Target, the putative lipoprotein MAH_0816 of Mycobacterium avium subsp. hominissuis: CSSRSASAVSSTATVTVDGKDSTMHIVKCTQLEWYRMINIGSDFAGAKIVIDQRAHPVTAESVRIQNLNGFTGMYSRGGDGNADLRLSGDKFTITGTAHGYKADKPGDAATATFKIVTAC

Starting antibody Fv, with heavy (HC) and light (LC) chains each numbered sequentially: VH: QITLKESGPTLVKPTQTLTLTCTVSGFSLTNHTVNWIRQPPGKALEWLGVIFPDDDDFYNAAFMSRLTITKDNSKNQVVLTMNNMDPVDTATYYCARPARRRSGHYFAYWGQGTLVTVSS VL: DIQMTQSPSSLSASVGDRVTITCKASQDIRKYLAWYQQKPGKAPKLLIYDASNRATGVPDRFSGSGYGTDFTFTISSLQPEDIATYFCQQYRRLTSTFGQGTKLEIK

Structure prediction before any mutation:
Amino acid sequence: CSSRSASAVSSTATVTVDGKDSTMHIVKCTQLEWYRMINIGSDFAGAKIVIDQRAHPVTAESVRIQNLNGFTGMYSRGGDGNADLRLSGDKFTITGTAHGYKADKPGDAATATFKIVTAC
Amino acid sequence: QITLKESGPTLVKPTQTLTLTCTVSGFSLTNHTVNWIRQPPGKALEWLGVIFPDDDDFYNAAFMSRLTITKDNSKNQVVLTMNNMDPVDTATYYCARPARRRSGHYFAYWGQGTLVTVSS
Amino acid sequence: DIQMTQSPSSLSASVGDRVTITCKASQDIRKYLAWYQQKPGKAPKLLIYDASNRATGVPDRFSGSGYGTDFTFTISSLQPEDIATYFCQQYRRLTSTFGQGTKLEIK
Repeated sequence: CSSRSASAVSSTATVTVDGKDSTMHIVKCTQLEWYRMINIGSDFAGAKIVIDQRAHPVTAESVRIQNLNGFTGMYSRGGDGNADLRLSGDKFTITGTAHGYKADKPGDAATATFKIVTAC
Repeated sequence: QITLKESGPTLVKPTQTLTLTCTVSGFSLTNHTVNWIRQPPGKALEWLGVIFPDDDDFYNAAFMSRLTITKDNSKNQVVLTMNNMDPVDTATYYCARPARRRSGHYFAYWGQGTLVTVSS
Repeated sequence: DIQMTQSPSSLSASVGDRVTITCKASQDIRKYLAWYQQKPGKAPKLLIYDASNRATGVPDRFSGSGYGTDFTFTISSLQPEDIATYFCQQYRRLTSTFGQGTKLEIK
């Protein structure tokens, strides 16, 4: 409703895949117990981060990338790839590598580097 | 009374796509997660994934490339879609709900299960 | 993923016996462990959550204990209707994992 006061913060994320930046203006955060889930962008092009807030240190549980710089893939904790999470105030910076495929050669396995800077 | 019931085909051929529907009653899909879990004959249960009240989702990394969970809140239905079925995917498939809205994923309510056989 | 290892894999006991089943996690899961009962052809039934809390309607003879990596499930006095497979589940991680189960039979 138009009469509601909202504490709206313009949500912006930067997702860098193999050195190519994408600036995204849709960031949705969901909390389940000690997991923070951050969805960036859209179903067609975006990223999803799951953060385990009870890990010491706070750790990325997974990072999924969908169709950014032609790359689709993911990192899961304990699997192939890596993710480093740095938290400064409300800002999450996640860097690492993910495994998946490139749009022009979807049958071939590919690896990509990523850097995600976002906030809830 | 809270109930969940799985429905769909009981026999699929290799490479086909499985679609199963979980119909729920006694609670709202806008308030509780619904999880899919399977049990191959004589083996341990395997958690497949979850759909959240706000339509966010999360999948077991081992299955994520072939697995989609969606829902229709107004029809009280949660749908599992699993591509490229293989004989090793033969299992009883369950949908399940946790005991509480925002607490851990131990499951108080289960459907009866549906056996899906994947063979030529 | 966190592996859950149960012991023993099968067990035969008499009515009235005390039955103990253990579950070991490959990593610290604190209290986030559940125990289930599954009878042939049926869905699992939740018995214990958070390692030691009985679910609603579960008889007092069922109990659980443990914290961290080592967990114990006990039936204090086995009844004929307790024939089932019992298994643990960790939910410390979002990807939940289950023990392989312990098949319990009555002598």

All structures and binding effects described here were predicted computationally, and none was measured in the laboratory.

## Step 1: CDR-H2

HC Pro53Ser/Asp56Asn was slightly favored by the calculation and became the running best. HC Asn56 traded a salt bridge to target Lys48 for a hydrogen bond, kept the bond to target Asn39 and added one to target Thr30. An amide both donates and accepts hydrogen bonds, which may suit these polar strand residues. HC position 53 made no lasting contact in either form, but its contribution could not be separated.

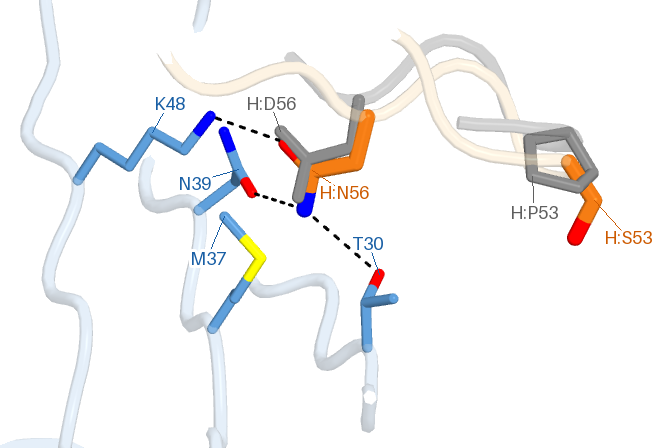
HC Pro53Ser/Asp56Asn with target Thr30, Met37, Asn39 and Lys48; old side chains are gray, new ones orange and target residues blue. Each close-up shows one of several predicted models, with close polar atoms joined by dashes; the text counts only contacts that most of the models share.

## Step 2: CDR-H2 and CDR-L3

HC Asp54Leu with LC Arg93Glu was predicted to destabilize the complex greatly and was discarded. The leucine packed against target Thr30 and Asn39 but lost the hydrogen bonds to target Lys28 and Thr30. The LC charge reversal removed a salt bridge to target Glu61, and the antibody shifted on the target. Losing polar anchors on both chains plausibly caused the penalty.

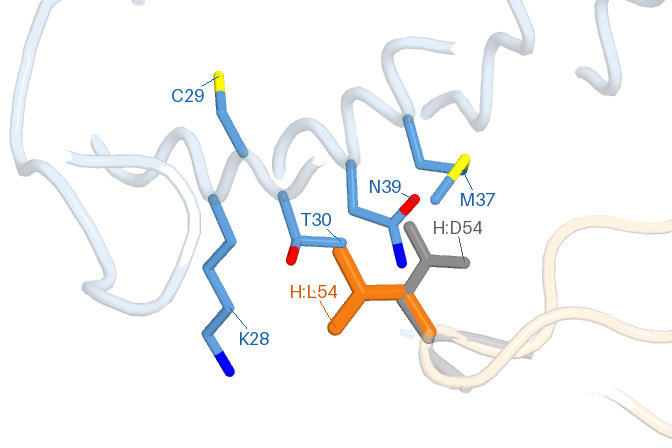
HC Asp54Leu near target Lys28, Thr30 and Asn39, with the old binder superposed on the new pose.

## Step 3: CDR-H3

HC His105Gly left predicted stability essentially unchanged and was not retained. The histidine had rested against target loop residues Glu33 and Trp34, whereas glycine made no persistent contact. That packing apparently contributed little, or was offset by new LC contacts with target Arg54 and Met37.

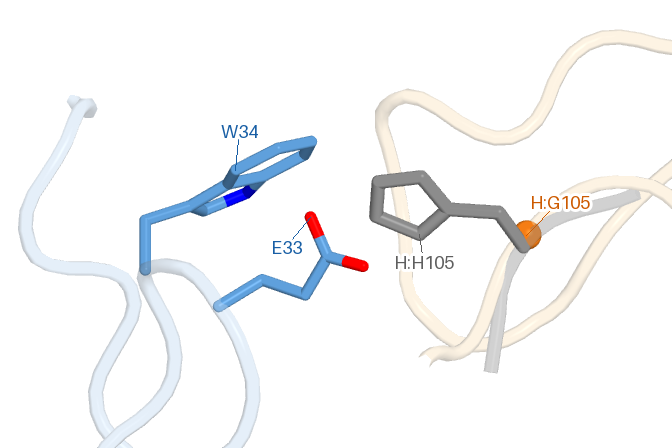
HC His105Gly beside target Glu33 and Trp34.

## Step 4: CDR-L1 and CDR-L3

The calculation disfavored LC Arg30Tyr/Tyr32Phe/Arg92Gln, and the running best stood. LC Tyr30 removed a positive charge near target Arg54, but LC Phe32 lacked the hydroxyl to hydrogen-bond with that residue. LC Gln92 kept a backbone bond to target Tyr35 while losing the salt bridge to target Asp52. These polar losses may have outweighed any relief of repulsion.

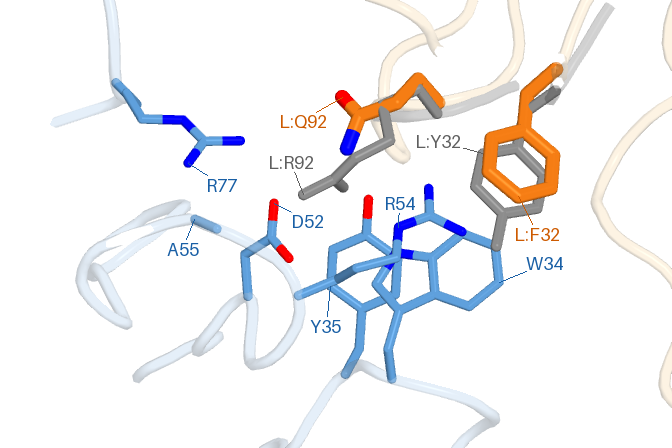
LC Tyr32Phe/Arg92Gln with target Trp34, Tyr35, Asp52 and Arg54.

## Step 5: CDR-L3

LC Leu94Phe was neutral in the calculation and was not adopted. The ring preserved leucine's contacts with target Tyr35 and also reached target Met37, Val50 and Glu61, while HC Asn56 lost its bond to target Asn39. This largely hydrophobic patch seemed to accommodate extra bulk without rewarding it.

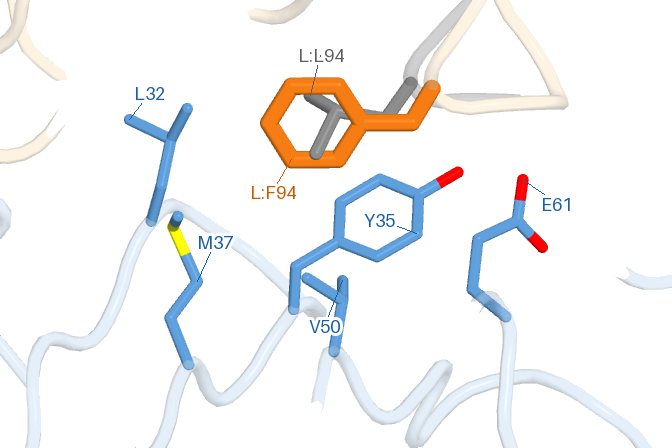
LC Leu94Phe among target Tyr35, Met37, Val50 and Glu61.

## Step 6: CDR-H3 and CDR-L1

HC Ser103Trp/Gly104Tyr with LC Tyr32Ser was predicted to destabilize the complex and was rejected. HC Tyr104 added packing against target Leu32, Glu33 and Tyr35, but HC Trp103 only grazed the target, as serine had. LC Ser32 gave up both the packing against target Trp34 and the bond to target Arg54, a loss the new aromatics may have been unable to repay.

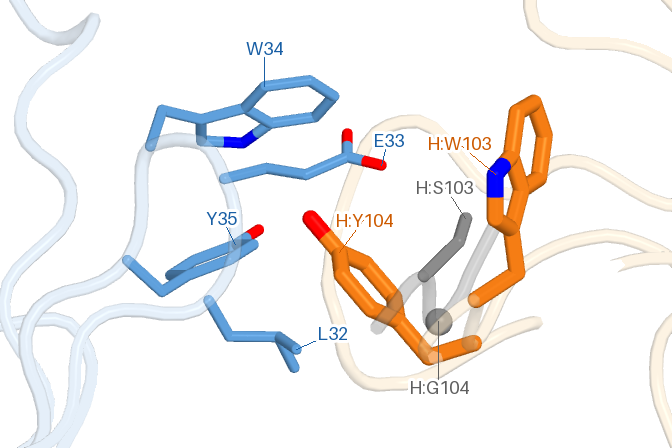
HC Ser103Trp/Gly104Tyr beside target Leu32, Glu33, Trp34 and Tyr35.

## Step 7: CDR-H1, CDR-H3 and CDR-L1

HC Asn31Asp/His105Glu with LC Arg30Gly was neither favored nor disfavored by the calculation, leaving the running best in place. LC Gly30 removed a like-charge pairing with target Arg54, whereas HC Glu105 replaced histidine's packing with such a pairing at target Glu33. The two effects may have cancelled. HC position 31 formed no stable contact before or after.

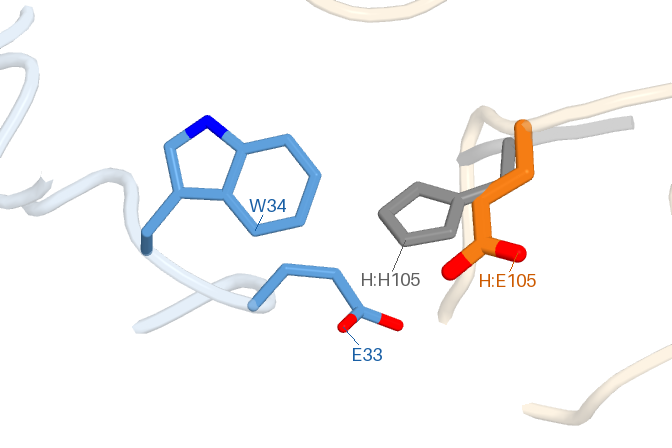
HC His105Glu next to target Glu33 and Trp34.

## Step 8: CDR-H2 and CDR-H3

HC Asp54Ser/His105Leu was disfavored by the calculation and set aside. Leucine maintained the packing against target Glu33 and Trp34 and extended it to target Leu32. The short serine, however, lost aspartate's hydrogen bonds to target Lys28 and Thr30, making it the likelier source of the penalty.

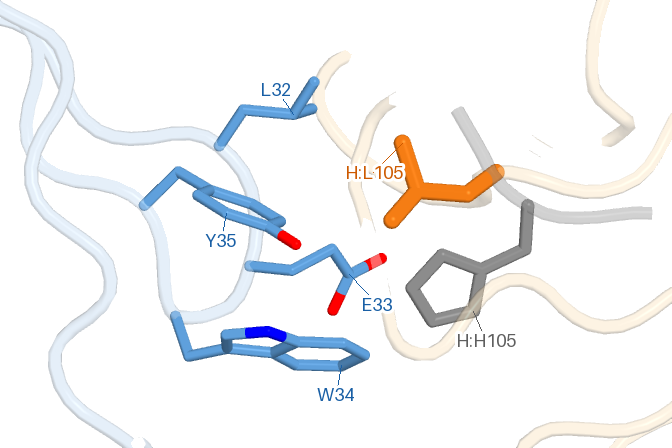
HC His105Leu with target Leu32, Glu33, Trp34 and Tyr35.

## Step 9: CDR-H2, CDR-H3 and CDR-L3

HC Phe58Leu/Gly104Ile with LC Arg92Tyr probably destabilized the modelled complex and was not kept. HC Leu58 still lay against target Met37 and Val50, and HC Ile104 gained packing with target Leu32 and Tyr35. LC Tyr92 exchanged the salt bridge to target Asp52 for contacts with target Arg54, which lost its bond to LC Tyr32. The added nonpolar contact may not have compensated for these polar losses.

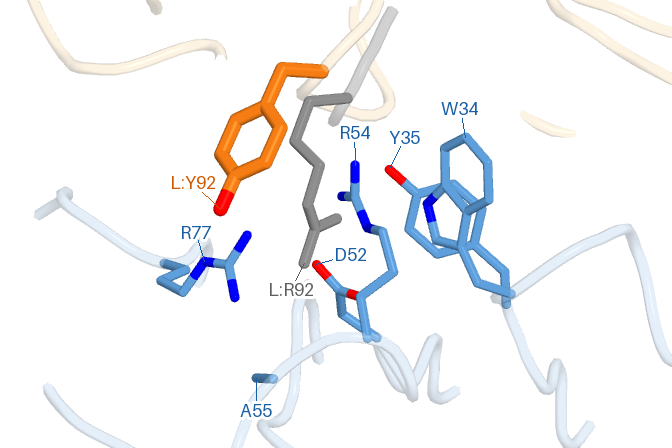
LC Arg92Tyr near target Tyr35, Asp52 and Arg54.

## Step 10: The three HC loops

Predicted stability fell with HC His32Tyr/Asn56Asp/His105Glu, so the running best was unchanged. HC Asp56 regained the salt bridge to target Lys48 but lost the bond to target Thr30. HC Glu105 again traded packing for a negative charge near target Glu33, and HC position 32 remained without lasting contact. Unlike in step 7, LC Arg30 was still present, so unrelieved repulsion may have contributed.

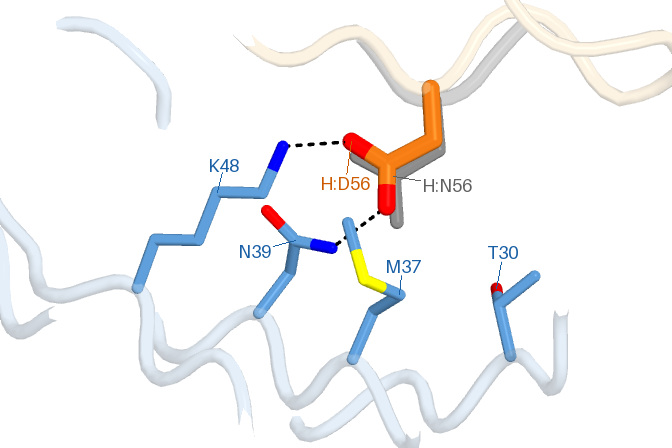
HC Asn56Asp with target Thr30, Met37, Asn39 and Lys48.

## Step 11: CDR-H1 and CDR-H3

HC Thr33Ser/Arg100Lys/Arg102Asp was predicted to stabilize the complex slightly and was carried forward. HC Arg102 had only brushed target Leu32 and Glu33, whereas aspartate formed a salt bridge with target Arg4. The other two positions had marginal contacts at most. The new charge pair was a plausible, though not isolated, source of the gain, perhaps tempered by HC Asn56 losing its bond to target Thr30.

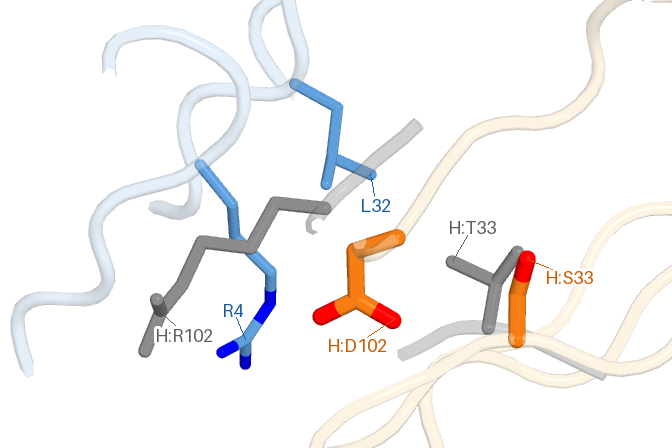
HC Thr33Ser/Arg102Asp with target Arg4 and Leu32.

## Step 12: CDR-L1

The calculation favored LC Arg30Gly, which joined the running best. Arginine had placed a positive charge near Arg54 in a target loop. Glycine made no lasting contact of its own, while LC Arg92 gained packing against target Trp34. Relief of repulsion was the simplest explanation, suggesting that the accompanying substitutions had masked this benefit in step 7.

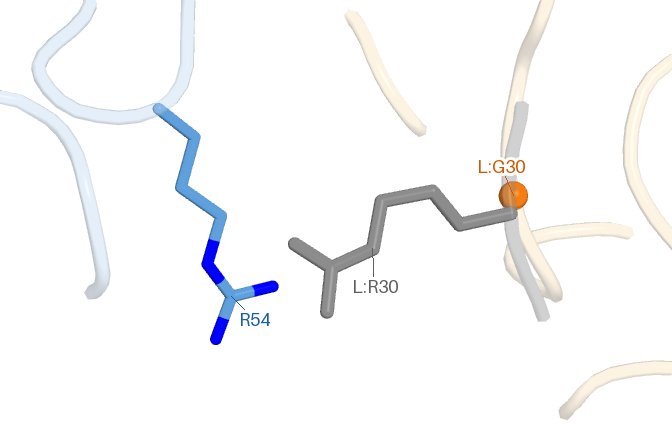
LC Arg30Gly near target Arg54.

## Step 13: CDR-H2 and CDR-L3

HC Ser53Tyr with LC Arg92Tyr was strongly disfavored by the calculation and was dropped. HC Tyr53 gained only a glancing contact with target Leu32. LC Tyr92 lay against target Arg54 but lost the salt bridge to target Asp52 and the contacts with target Trp34. As in step 9, LC Tyr32 also lost its hydrogen bond. The recurrence pointed to LC position 92, although a cost from HC Tyr53 could not be excluded.

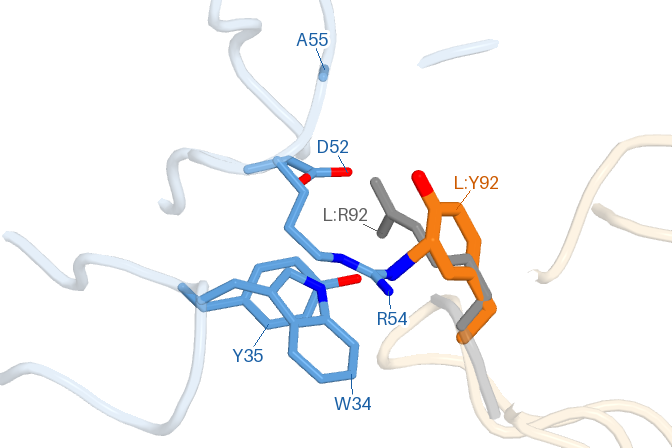
LC Arg92Tyr among target Trp34, Tyr35, Asp52 and Arg54.

## Step 14: CDR-L1

LC Lys31Tyr made no appreciable difference to predicted stability and was not retained. Neither side chain engaged the target consistently. Removing a positive charge from this loop thus seemed useful only where that charge faced another, as at LC position 30.

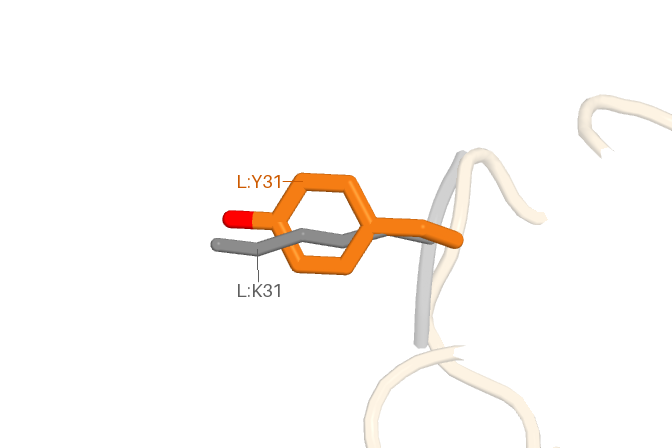
LC Lys31Tyr, with no target residue near enough to be shown.

## Step 15: CDR-H2 and CDR-L1

The calculation was indifferent to HC Asp54Asn/Phe58Tyr with LC Gly30Ser, and the running best stood. HC Asn54 lost the salt bridge to target Lys28 and scarcely reached target Thr30. HC Tyr58 kept the packing against target Val50 and added target Ser62, while LC Ser30 stayed unengaged. Either the tyrosine compensated, or an aspartate-like shape and polarity mattered more than charge at HC position 54.

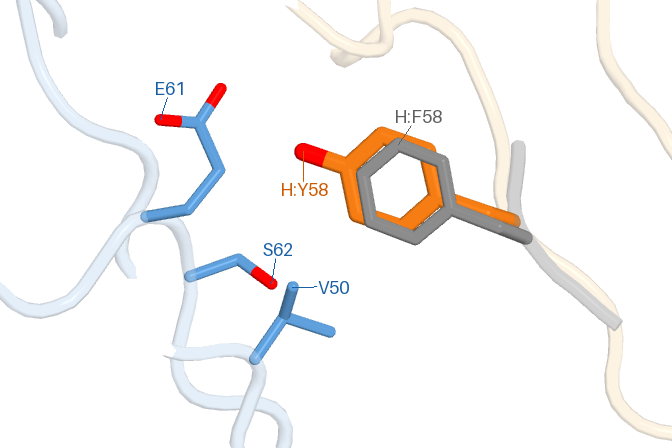
HC Phe58Tyr beside target Val50, Glu61 and Ser62.

## Step 16: CDR-H2 and CDR-H3

HC Asn56Asp/Tyr106Phe left the modelled complex about as stable as before and was not adopted. Aspartate replaced a hydrogen bond to target Lys48 with salt bridges to target Arg4 and Lys48 and a bond to target Asn39. HC Phe106 gained packing against target Cys1. The contacts did not explain why these additions brought no benefit.

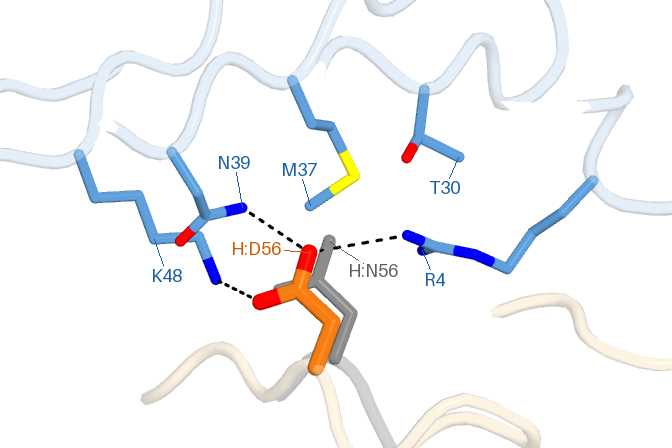
HC Asn56Asp with target Arg4, Thr30, Asn39 and Lys48.

## Step 17: CDR-H2 and CDR-H3

A large destabilization was predicted for HC Asp54Tyr/Phe58Leu/Ser103Arg, which was rejected. HC Tyr54 rested against target Lys28 and Thr30 without aspartate's polar bonds, and HC Leu58 lost the packing with target Val50. HC Arg103 contacted target Glu33 as serine had. HC Asn56 and Asp57 also lost hydrogen bonds to target Lys48, suggesting a broader loosening of CDR-H2.

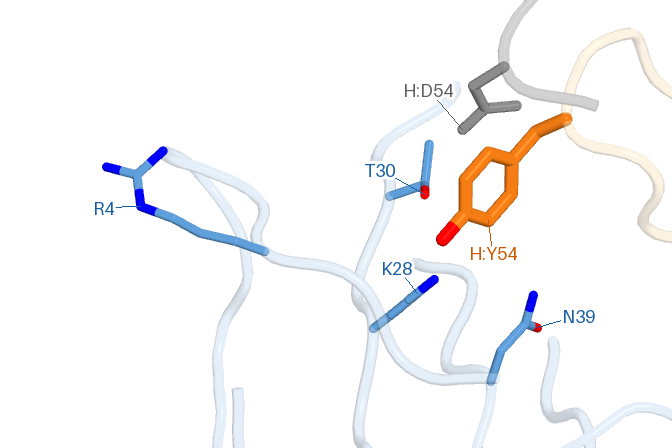
HC Asp54Tyr near target Arg4, Lys28, Thr30 and Asn39.

## Step 18: CDR-H3

HC His105Gly, applied to the updated running best, was again neutral in the calculation and was not kept. Packing against target Glu33 and Trp34 disappeared, while HC Phe52 and Asp54 gained contacts with target Arg4. The histidine therefore appeared dispensable in both backgrounds.

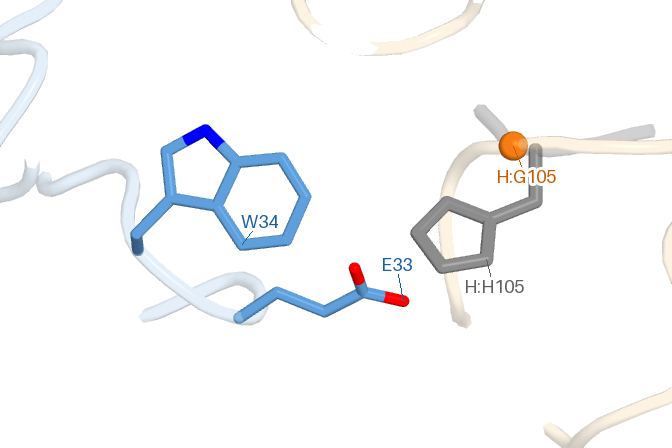
HC His105Gly with target Glu33 and Trp34.

## Final design

The best design overall had this sequence: VH: QITLKESGPTLVKPTQTLTLTCTVSGFSLTNHSVNWIRQPPGKALEWLGVIFSDDNDFYNAAFMSRLTITKDNSKNQVVLTMNNMDPVDTATYYCARPAKRDSGHYFAYWGQGTLVTVSS VL: DIQMTQSPSSLSASVGDRVTITCKASQDIGKYLAWYQQKPGKAPKLLIYDASNRATGVPDRFSGSGYGTDFTFTISSLQPEDIATYFCQQYRRLTSTFGQGTKLEIK

It combined HC Thr33Ser/Pro53Ser/Asp56Asn/Arg100Lys/Arg102Asp with LC Arg30Gly, from steps 1, 11 and 12. The calculation strongly favored it over the starting antibody and modelled its interface with confidence.

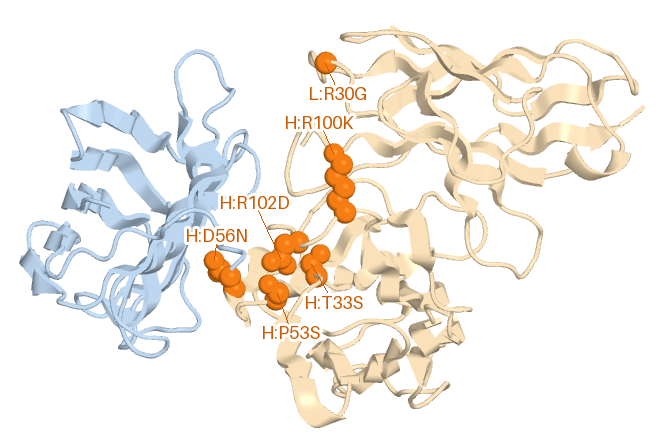
The final complex, with the target in pale blue, the binder in pale orange and side chains that differ from the start as orange spheres.

## What the predictions favor

Along the target's strands, the predictions favored a compact, polar CDR-H2: HC Asp54 facing target Lys28 and Thr30, and HC Asn56 (or aspartate) and Asp57 facing target Lys48. Aromatic HC Phe52 and Phe58 covered target Leu32, Met37 and Val50. On the LC, the preferred arrangement paired Arg92 with target Asp52, Arg93 with target Glu61, Tyr32 with target Trp34 and Arg54, and leucine or phenylalanine at position 94 with target Tyr35.

The only predicted gain traced to a single substitution came from replacing LC Arg30, near target Arg54, with small, uncharged glycine. An acid at HC position 102, facing target Arg4, may also have helped.

The predictions argued against leucine, tyrosine or serine at HC position 54, leucine at HC position 58, and replacing LC Tyr32, Arg92 or Arg93, although each was tested only in combination. Added hydrophobic bulk never produced a predicted gain. Overall, the calculation favored preserving polar anchors and matching nearby charges over enlarging the contact surface.